User: The target is D-ribose pyranase from Yersinia pseudotuberculosis serotype IB.

Target sequence: MKKGVLLNADISAVISRLGHTDQIVIGDAGLPIPATTTRIDLALTRGVPGFLQVVDVVTQEMQVENAYLAEEIVKNNPQLHEALLVLLTQLEQRQENQIALRYISHEAFKEQTKQSRAVIRSGECSPFANIILGSGVTF

Starting antibody Fv: VH: QITLKESGPTLVKPTQTLTLTCTFSGFSLTPHYLRLSWIRQPPGKALEWLASIDRSDQKSNNPSLKSRLTVTKDTSKNQVVLTMTNMDPVDTATYYCARRGIGSLQPLGGAVWGQGTLVTVSS VL: DIQMTQSPSSLSTSVGDRVTITCRASQGISNFLAWYQQKPGKAPKLLIYAASNLQSGVASRFSGSGSGTDFTFTISSLQPEDVATYFCQQNDVFTLTFGQGTKLEIK

Structure prediction before any mutation:
């Protein structure tokens, strides 16, 4: 049994193969997932697993240098947006680096998702609960 | 102690370019919920937001002035610089830099304002 | 492009009176609204953030309420030192917009 908090085999395999600047997406239950990307579907039921829980667990194993959010999260999901900003700030402290955060339109977000190595689907049913994470290096 | 101080010329001529520097101390722009903003106030008039910049150089400008404004930062010097082109007498105002947090994150990024600098535009 | 409409533009009242100032946003801004006090020749001072939270060090007679588009600022019992201009500010990720201000005077 793995000793770390990330137990999911499919996610672990994707993270182990990430090169610098490769991207993964963590999304809500409704985010369209391109046919060209690996789908890792964690959704069990409404709200399970939550978006923030998935981000927290994944980022314990992934070095992150870039993050992208849809602009629409700000007005349509303000509480989750604020919690996510706090999470990213704490992640920087753990990683001892800086994460470049960009806001892009939801349409641009969906287009950029096509280039990701995987899309991890959470059970989150609140709107625009999606993030693109860009991989960094630990050296 | 958190401080912000605006510096630059106090008198410019019409058509000239204004460059103002905000030097800050007691904090850094490392949290994702912080913004540094430029705001002006003409004598006796309302406040007008000009531009903002975050830690990742993501910028926003007042749409009515966007063609005239450039905002940049130098993190090694704790400075943010505003450039405003084609100055006109109507641009006479006190110019402020301010640190702000977004939403309900005020305990970590509450708004702190510099003392302001009066810039007069006249021939 | 969010407009903030503040009223009244000026108010003259007596020490001890309750003061109420309102702001209306042209579109929903959740609770992302701040209230400021500005005295002549001084930078604005933050009083209320996130519509209803009192900033540290600010007197408890100041309060705020509202969400969405309609917001209210209240001074429960006006004091002589409260003579100033008060204004609201929407405070989202991308833009800042200020109300026109309310000049508060004592009779």
């Amino acid at each position: 049994m793995k000793k770390g908090v990330l137990l999911n085999a499919d996610i672990s395999a994707v993270i182990s193969r990430l090169g610098h600047t490769d991207q993964i997406v963590i999304g809500d239950a409704g985010l369209p997932i391109p046919a060209t990307t690996t789908r890792i579907d964690l959704a069990l039921t409404r709200g399970v697993p939550g978006f923030l829980q998935v981000v927290d667990v994944v980022t314990q194993e992934m070095q992150v240098e870039n993050a992208y959010l849809a602009e629409e999260i700000v007005k349509n999901n303000p509480q989750l947006h604020e919690a996510l900003l706090v999470l990213l700030t704490q992640l920087e402290q753990r990683q001892e680096n800086q994460i470049a955060l960009r806001y892009i339109s939801h349409e641009a977000f969906k287009e950029q998702t096509k280039q990701s190595r995987a899309v991890i689907r959470s059970g989150e049913c609140s709107p625009f609960a999606n993030i693109i994470l860009g991989s960094g290096v630990t050296f | 102690q958190i401080t912000l101080k605006e510096s630059g010329p106090t008198l410019v001529k019409p058509t000239q370019t204004l460059t103002l520097t905000c030097t800050f101390s007691g904090f850094s722009l490392t949290p994702h919920y912080l913004r540094l903003s430029w705001i002006r106030q003409p004598p006796g008039k309302a406040l007008e937001w000009l531009a903002s910049i975050d830690r990742s150089d993501q910028k926003s400008n007042n749409p009515s002035l966007k063609s005239r404004l450039t905002v940049t930062k130098d993190t090694s010097k704790n400075q943010v610089v505003l450039t405003m082109t084609n100055m006109d007498p109507v641009d006479t105002a006190t110019y402020y830099c301010a640190r702000r947090g977004i939403g309900s994150l005020q305990p970590l990024g509450g708004a702190v304002w510099g003392q302001g600098t009066l810039v007069t535009v006249s021939s | 492009d969010i407009q903030m409409t503040q009223s009244p533009s000026s108010l003259s009242t007596s020490v001890g009176d309750r003061v109420t100032i309102t702001c209306r946003a042209s579109q929903g801004i959740s609770n992302f609204l701040a209230w400021y006090q500005q005295k002549p020749g001084k930078a604005p001072k933050l009083l209320i953030y996130a519509a209803s939270n009192l900033q540290s060090g600010v007197a408890s007679r100041f309060s705020g309420s509202g969400s969405g588009t309609d917001f209210t600022f209240t001074i429960s019992s006006l004091q002589p030192e409260d003579v100033a201009t008060y204004f609201c500010q929407q405070n989202d990720v991308f833009t800042l917009t200020f109300g026109q201000g309310t000049k508060l005077e004592i009779k």

Reply: All the structures and binding effects discussed here are computed predictions, not measurements.

User: The first trial is H:His32Tyr, numbering sequentially along each chain, with H: and L: for the heavy and light chains and no prefix for the target. What happens?

Reply: H:His32 sits in CDR-H1, and its contacts are unknown because the starting design cannot be placed reliably. The variant ranks far higher and becomes the current lead. The tyrosine lies against Leu85, Leu88, Glu92 and Leu101 and hydrogen-bonds to Glu92. Its ring probably anchors the antibody on this leucine patch between a helix and a strand.

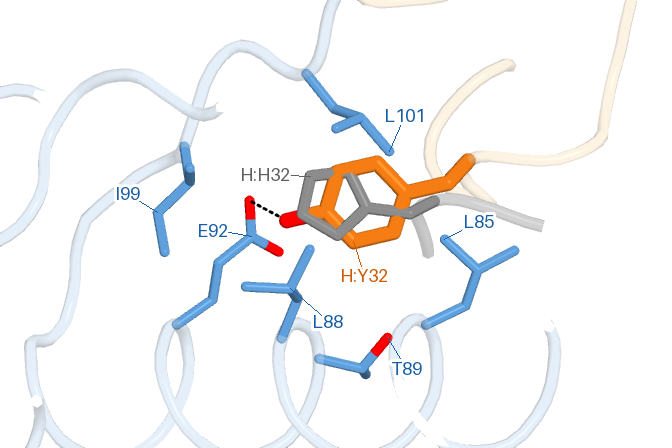
H:His32Tyr is shown near Leu85, Leu88, Glu92 and Leu101, with the old side chain gray, the new one orange and target residues blue. Dashes in these pictures mark polar contacts in a single prediction; the text follows the consensus of the predictions, so the two can differ.

User: What about H:Arg55Gly/L:Gln27Glu?

Reply: H:Arg55 in CDR-H2 forms a salt bridge with Glu92, while L:Gln27 in CDR-L1 has no consistent contact. The pair ranks higher and is carried forward. The glycine has no lasting contact, and L:Glu27 forms a salt bridge with Lys75. H:Tyr32 trades its hydrogen bond to Glu92 for bonds to the backbone of Leu85 and Thr89, and H:Thr30 bonds to Gln98. Removing arginine may let CDR-H1 settle differently, but this trial alone cannot assign credit.

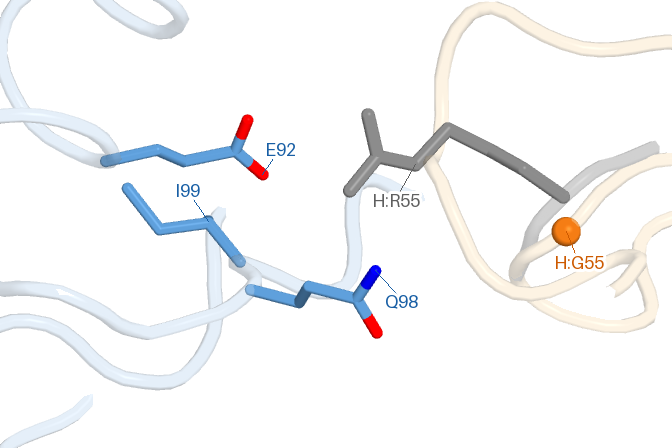
H:Arg55Gly is shown with Glu92, Gln98 and Ile99.

User: How does L:Ser30Asp fare?

Reply: This CDR-L1 serine does not engage the target. The ranking is about the same, so the current lead stays. The aspartate and L:Phe32 both come to touch Pro78, but a carboxylate probably gains little against a nonpolar proline ring.

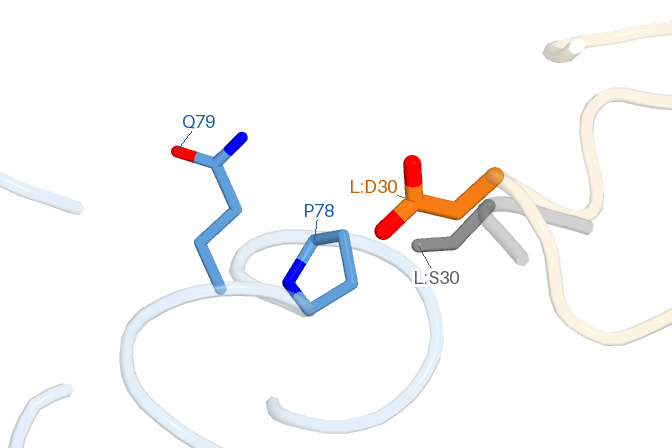
L:Ser30Asp is shown beside Pro78 and Gln79.

User: And L:Phe32Trp?

Reply: L:Phe32, also in CDR-L1, only grazes Glu82. Tryptophan ranks about level and is not kept. It rests against His81, a contact that apparently adds little.

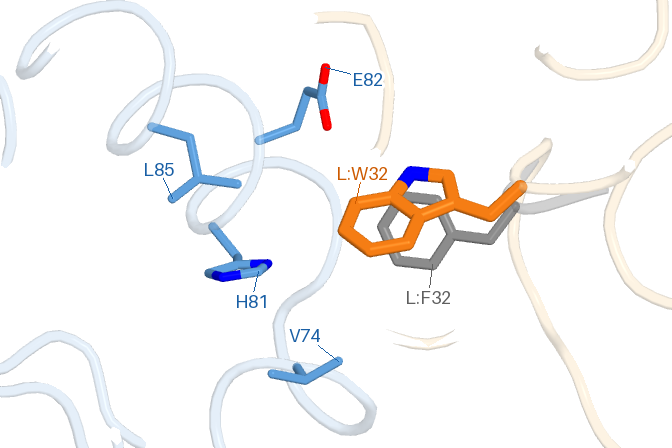
L:Phe32Trp is shown among Val74, His81, Glu82 and Leu85.

User: What does the reversion H:Tyr32His do?

Reply: The tyrosine bonds to the backbone of Leu85 and Thr89 and lies against Leu88, Thr89, Glu92 and Leu101. With histidine the design ranks far lower, so tyrosine stays. Histidine still reaches the leucine patch and hydrogen-bonds to Glu92 and, through its own backbone, to Thr89. However, the Leu85 backbone bond disappears, as do the contacts of H:Thr30 with Gln98 and H:Tyr33 with Thr89. The smaller, more polar ring probably seats the loop less well.

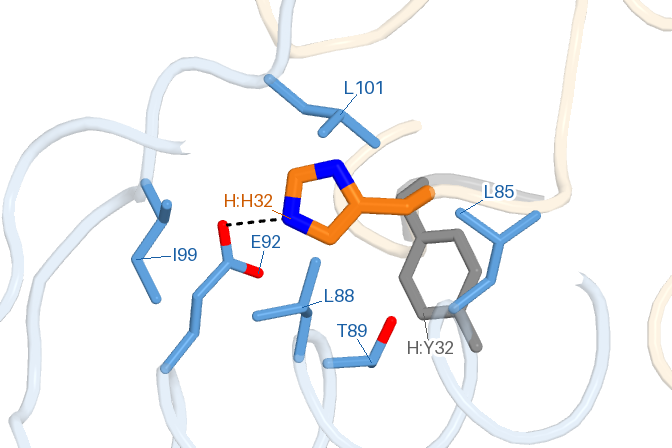
H:Tyr32His is shown near Leu85, Leu88, Glu92 and Leu101, with the earlier binder overlaid on the new pose.

User: How does H:Ser104Lys/L:Phe32Trp turn out?

Reply: H:Ser104 in CDR-H3 hydrogen-bonds to Glu82 through its side chain and its backbone, and L:Phe32 just brushes the same glutamate. The pair ranks about even with the current lead, and neither substitution is kept. Lysine retains the backbone bond and lies against Glu82, while tryptophan spreads over His81, Glu82 and Leu85. The added packing may only balance what is lost, including the serine's side-chain bond and the packing of H:Tyr32 against Thr89.

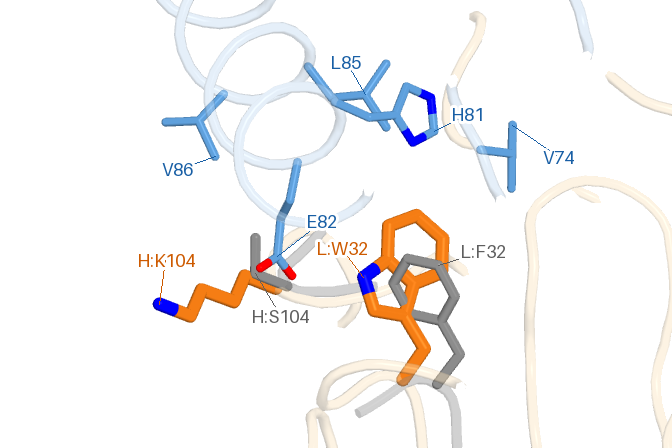
H:Ser104Lys/L:Phe32Trp is shown among Val74, His81, Glu82, Leu85 and Val86.

User: What comes of H:Gln58Tyr/H:Ile102Phe?

Reply: H:Gln58 in CDR-H2 lies along Arg102 and Tyr103 and hydrogen-bonds to the Tyr103 backbone. H:Ile102 in CDR-H3 touches Leu85. This variant ranks far lower and is dropped. It has no reliable placement, so there are no new contacts to read. Either ring might crowd the interface, but their effects cannot be separated.

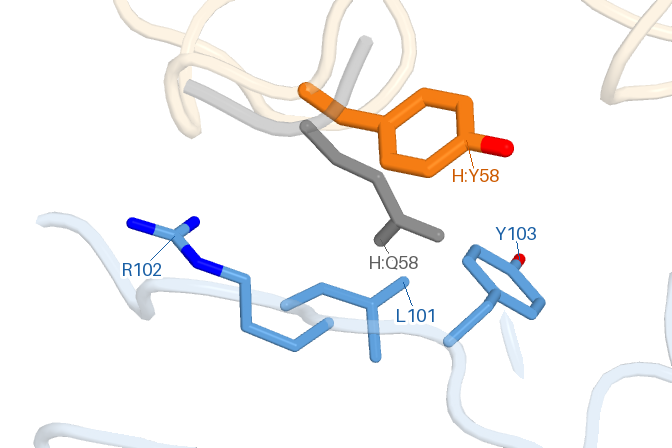
H:Gln58Tyr is shown with Leu101, Arg102 and Tyr103.

User: How about L:Phe32Val?

Reply: The phenylalanine makes only glancing contact with Glu82. Valine leaves the ranking essentially unchanged and is not adopted. It packs against Glu82, and H:Gln58 gains a bond to the Leu101 backbone as H:Ser56 loses its own. H:Thr30 also loses its bond to Gln98. Since valine and tryptophan are both tolerated, size seems to matter little here.

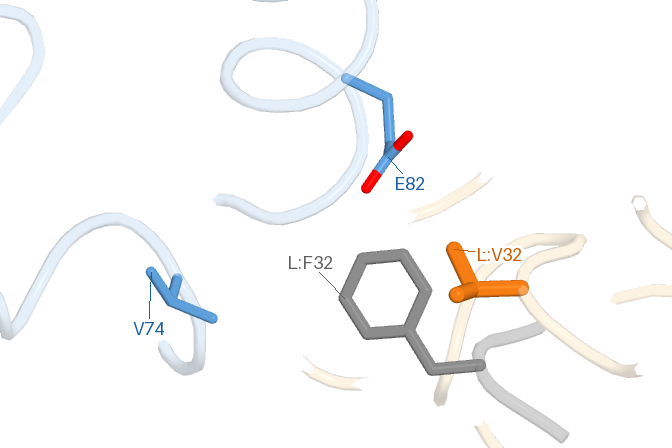
L:Phe32Val is shown with Val74 and Glu82.

User: What happens with H:Tyr32Ile?

Reply: Tyrosine spans Leu88, Glu92 and Leu101 while bonding to the helix backbone. Isoleucine ranks lower, and the current lead stands. It touches Leu85, Leu88 and Leu101, and its backbone bonds to Thr89, but the Glu92 contact and the Leu85 backbone bond are gone. Hydrophobic packing seems to supply only part of what tyrosine offers.

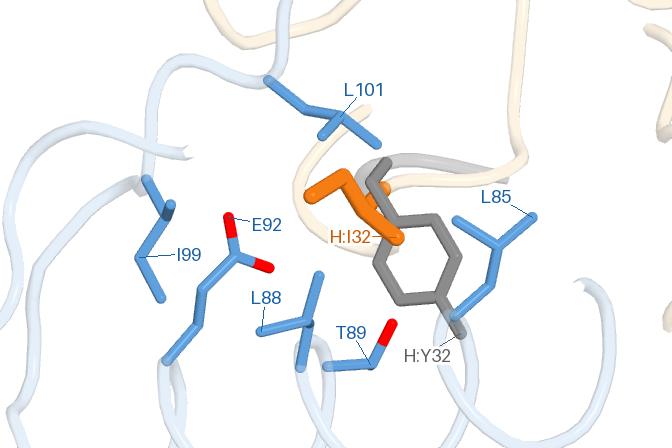
H:Tyr32Ile is shown near Leu85, Leu88, Thr89 and Leu101, with the earlier binder overlaid on the new pose.

User: And H:Pro31Leu/H:Ser56Phe?

Reply: H:Pro31 in CDR-H1 brushes Gln98. H:Ser56 in CDR-H2 touches Ala100, bonds to the Leu101 backbone and uses its own backbone to bond to Arg102. The pair ranks far lower and is discarded. Leucine only skims Glu92 and Gln98, while phenylalanine lies on Ile99 and Ala100 without the serine's hydrogen bonds. The cost could come from poorer pairing with the strand, the loss of proline's rigidity, or both.

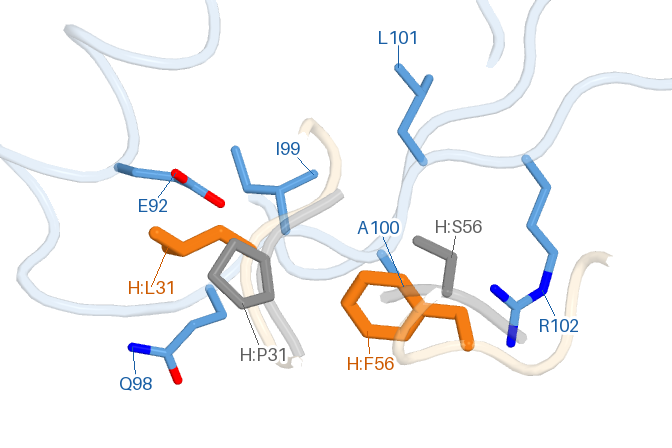
H:Pro31Leu/H:Ser56Phe is shown with Glu92 and the stretch from Gln98 to Arg102.

User: Where does H:Tyr32Met land?

Reply: It replaces the ring that covers Leu88 and Leu101, in a residue bonded to the Leu85 and Thr89 backbone. It ranks far lower and is not kept. Methionine reaches Leu88, Glu92, Ile99 and Leu101, and its backbone bonds to Thr89. Like histidine and isoleucine, it loses the Leu85 backbone bond and disturbs the contacts of H:Thr30 and H:Tyr33. This suggests that tyrosine's shape and hydrogen bonding together position the loop.

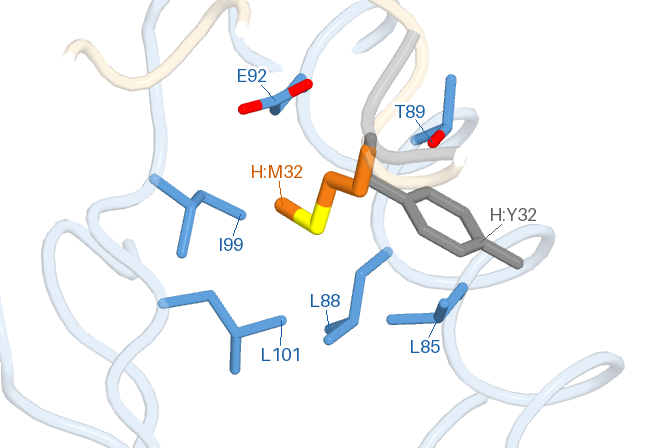
H:Tyr32Met is shown near Leu88, Glu92, Ile99 and Leu101, with the earlier binder overlaid on the new pose.

User: What about the reversion L:Glu27Gln?

Reply: The glutamate pairs with Lys75. The ranking hardly moves, and the current lead keeps glutamate. Glutamine scarcely reaches Lys75, so the salt bridge appears dispensable. That points to H:Arg55Gly as the likely source of the second trial's gain.

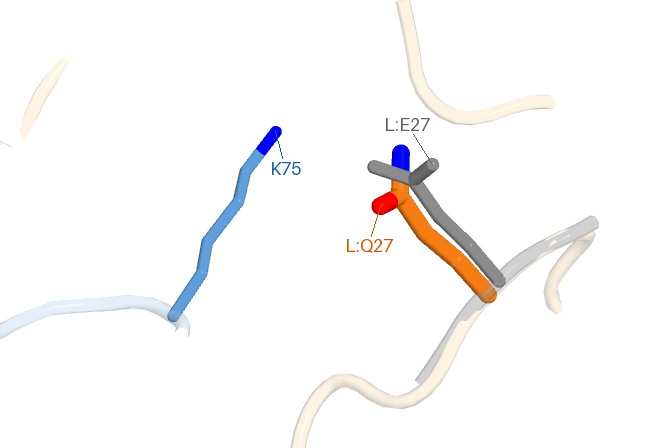
L:Glu27Gln is shown beside Lys75.

User: How does L:Ser30Phe do?

Reply: The serine has no regular partner on the target. Phenylalanine ranks slightly higher, making this the current lead. Its ring rests on Pro78 and Gln79. Aspartate also reaches Pro78 but brings no gain, so a broad nonpolar face probably suits this spot better.

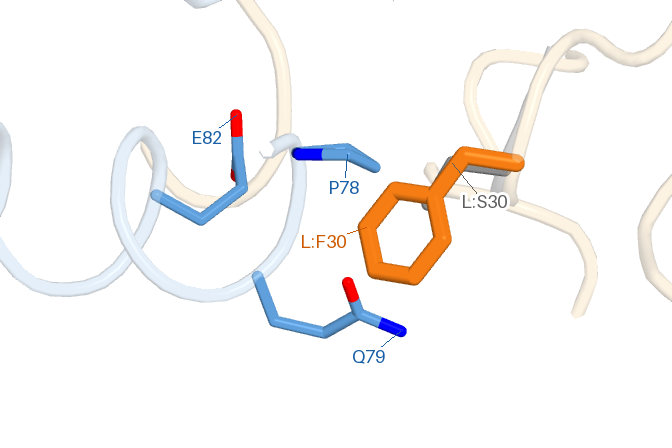
L:Ser30Phe is shown with Pro78, Gln79 and Glu82.

User: What is the effect of H:Gln58Trp/L:Phe94Lys?

Reply: H:Gln58 touches Arg102 and bonds to the Tyr103 backbone, while L:Phe94 in CDR-L3 sits against Glu71, Val74 and Tyr103. The design ranks far lower and is set aside. No dependable pose emerges. Tryptophan may be too bulky beside the strand, or lysine may suit the partly nonpolar patch poorly, but neither is tested alone.

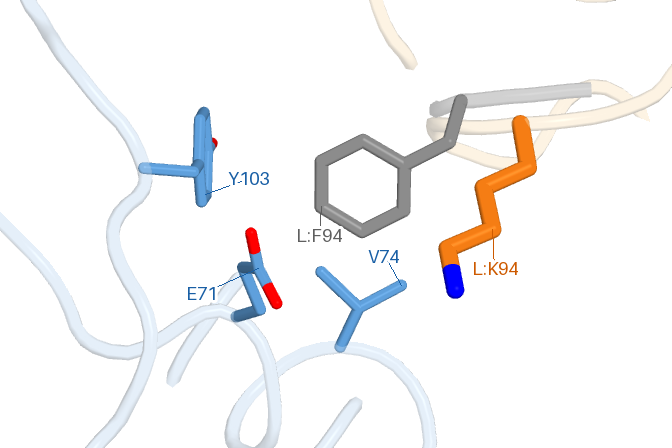
L:Phe94Lys is shown with Glu71, Val74 and Tyr103.

User: And H:Ser104Lys by itself?

Reply: The serine hydrogen-bonds to Glu82 through both side chain and backbone. Lysine ranks about the same, so serine stays. The lysine lies against Glu82 without those bonds, and no salt bridge appears. New contacts elsewhere, including L:Phe30 with Glu82, may offset the loss.

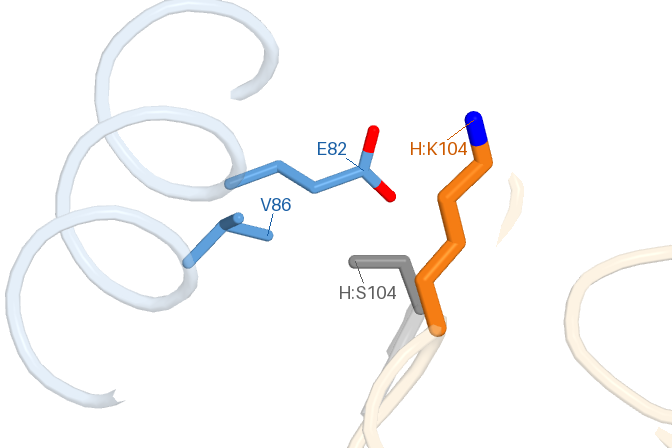
H:Ser104Lys is shown beside Glu82 and Val86.

User: Which design is best overall, and what does this target want from a binder?

Reply: The best carries H:His32Tyr/H:Arg55Gly/L:Gln27Glu/L:Ser30Phe. It ranks far higher than the start, and its predicted interface is moderately confident.

Final sequence: VH: QITLKESGPTLVKPTQTLTLTCTFSGFSLTPYYLRLSWIRQPPGKALEWLASIDGSDQKSNNPSLKSRLTVTKDTSKNQVVLTMTNMDPVDTATYYCARRGIGSLQPLGGAVWGQGTLVTVSS VL: DIQMTQSPSSLSTSVGDRVTITCRASEGIFNFLAWYQQKPGKAPKLLIYAASNLQSGVASRFSGSGSGTDFTFTISSLQPEDVATYFCQQNDVFTLTFGQGTKLEIK

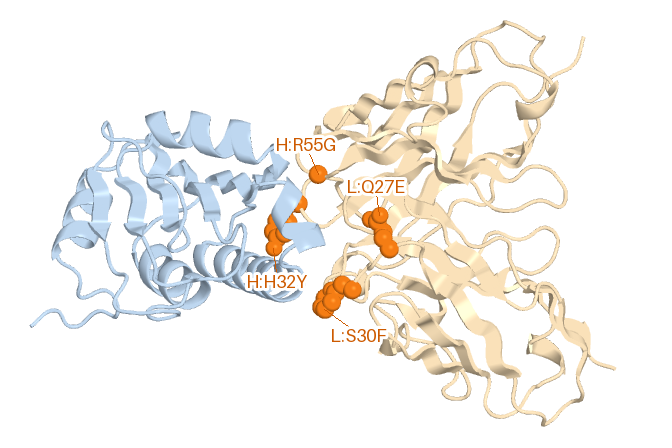
The whole final complex is shown with the target pale blue, the binder pale orange and the side chains that differ from the start as orange spheres.

Above all, the predictions favor H:Tyr32, covering Leu85, Leu88 and Leu101 and bonding to the helix backbone. They appear to prefer H:Gly55 to arginine, and give a slight edge to L:Phe30 against Pro78 and Gln79. H:Ile102 and H:Leu105 add nonpolar contact around Leu85, though neither is tested alone.

They also favor keeping the polar H:Ser56 and H:Gln58 along the strand from Leu101 to Tyr103, and the aromatic L:Phe94 against Val74 and Tyr103, although that evidence comes from paired substitutions. L:Glu27, L:Phe32 and H:Ser104 tolerate the replacements tried, and added charge shows no clear benefit. The changes to avoid are histidine, isoleucine or methionine in place of H:Tyr32 and, less certainly, bulky rings along the strand or lysine in place of L:Phe94.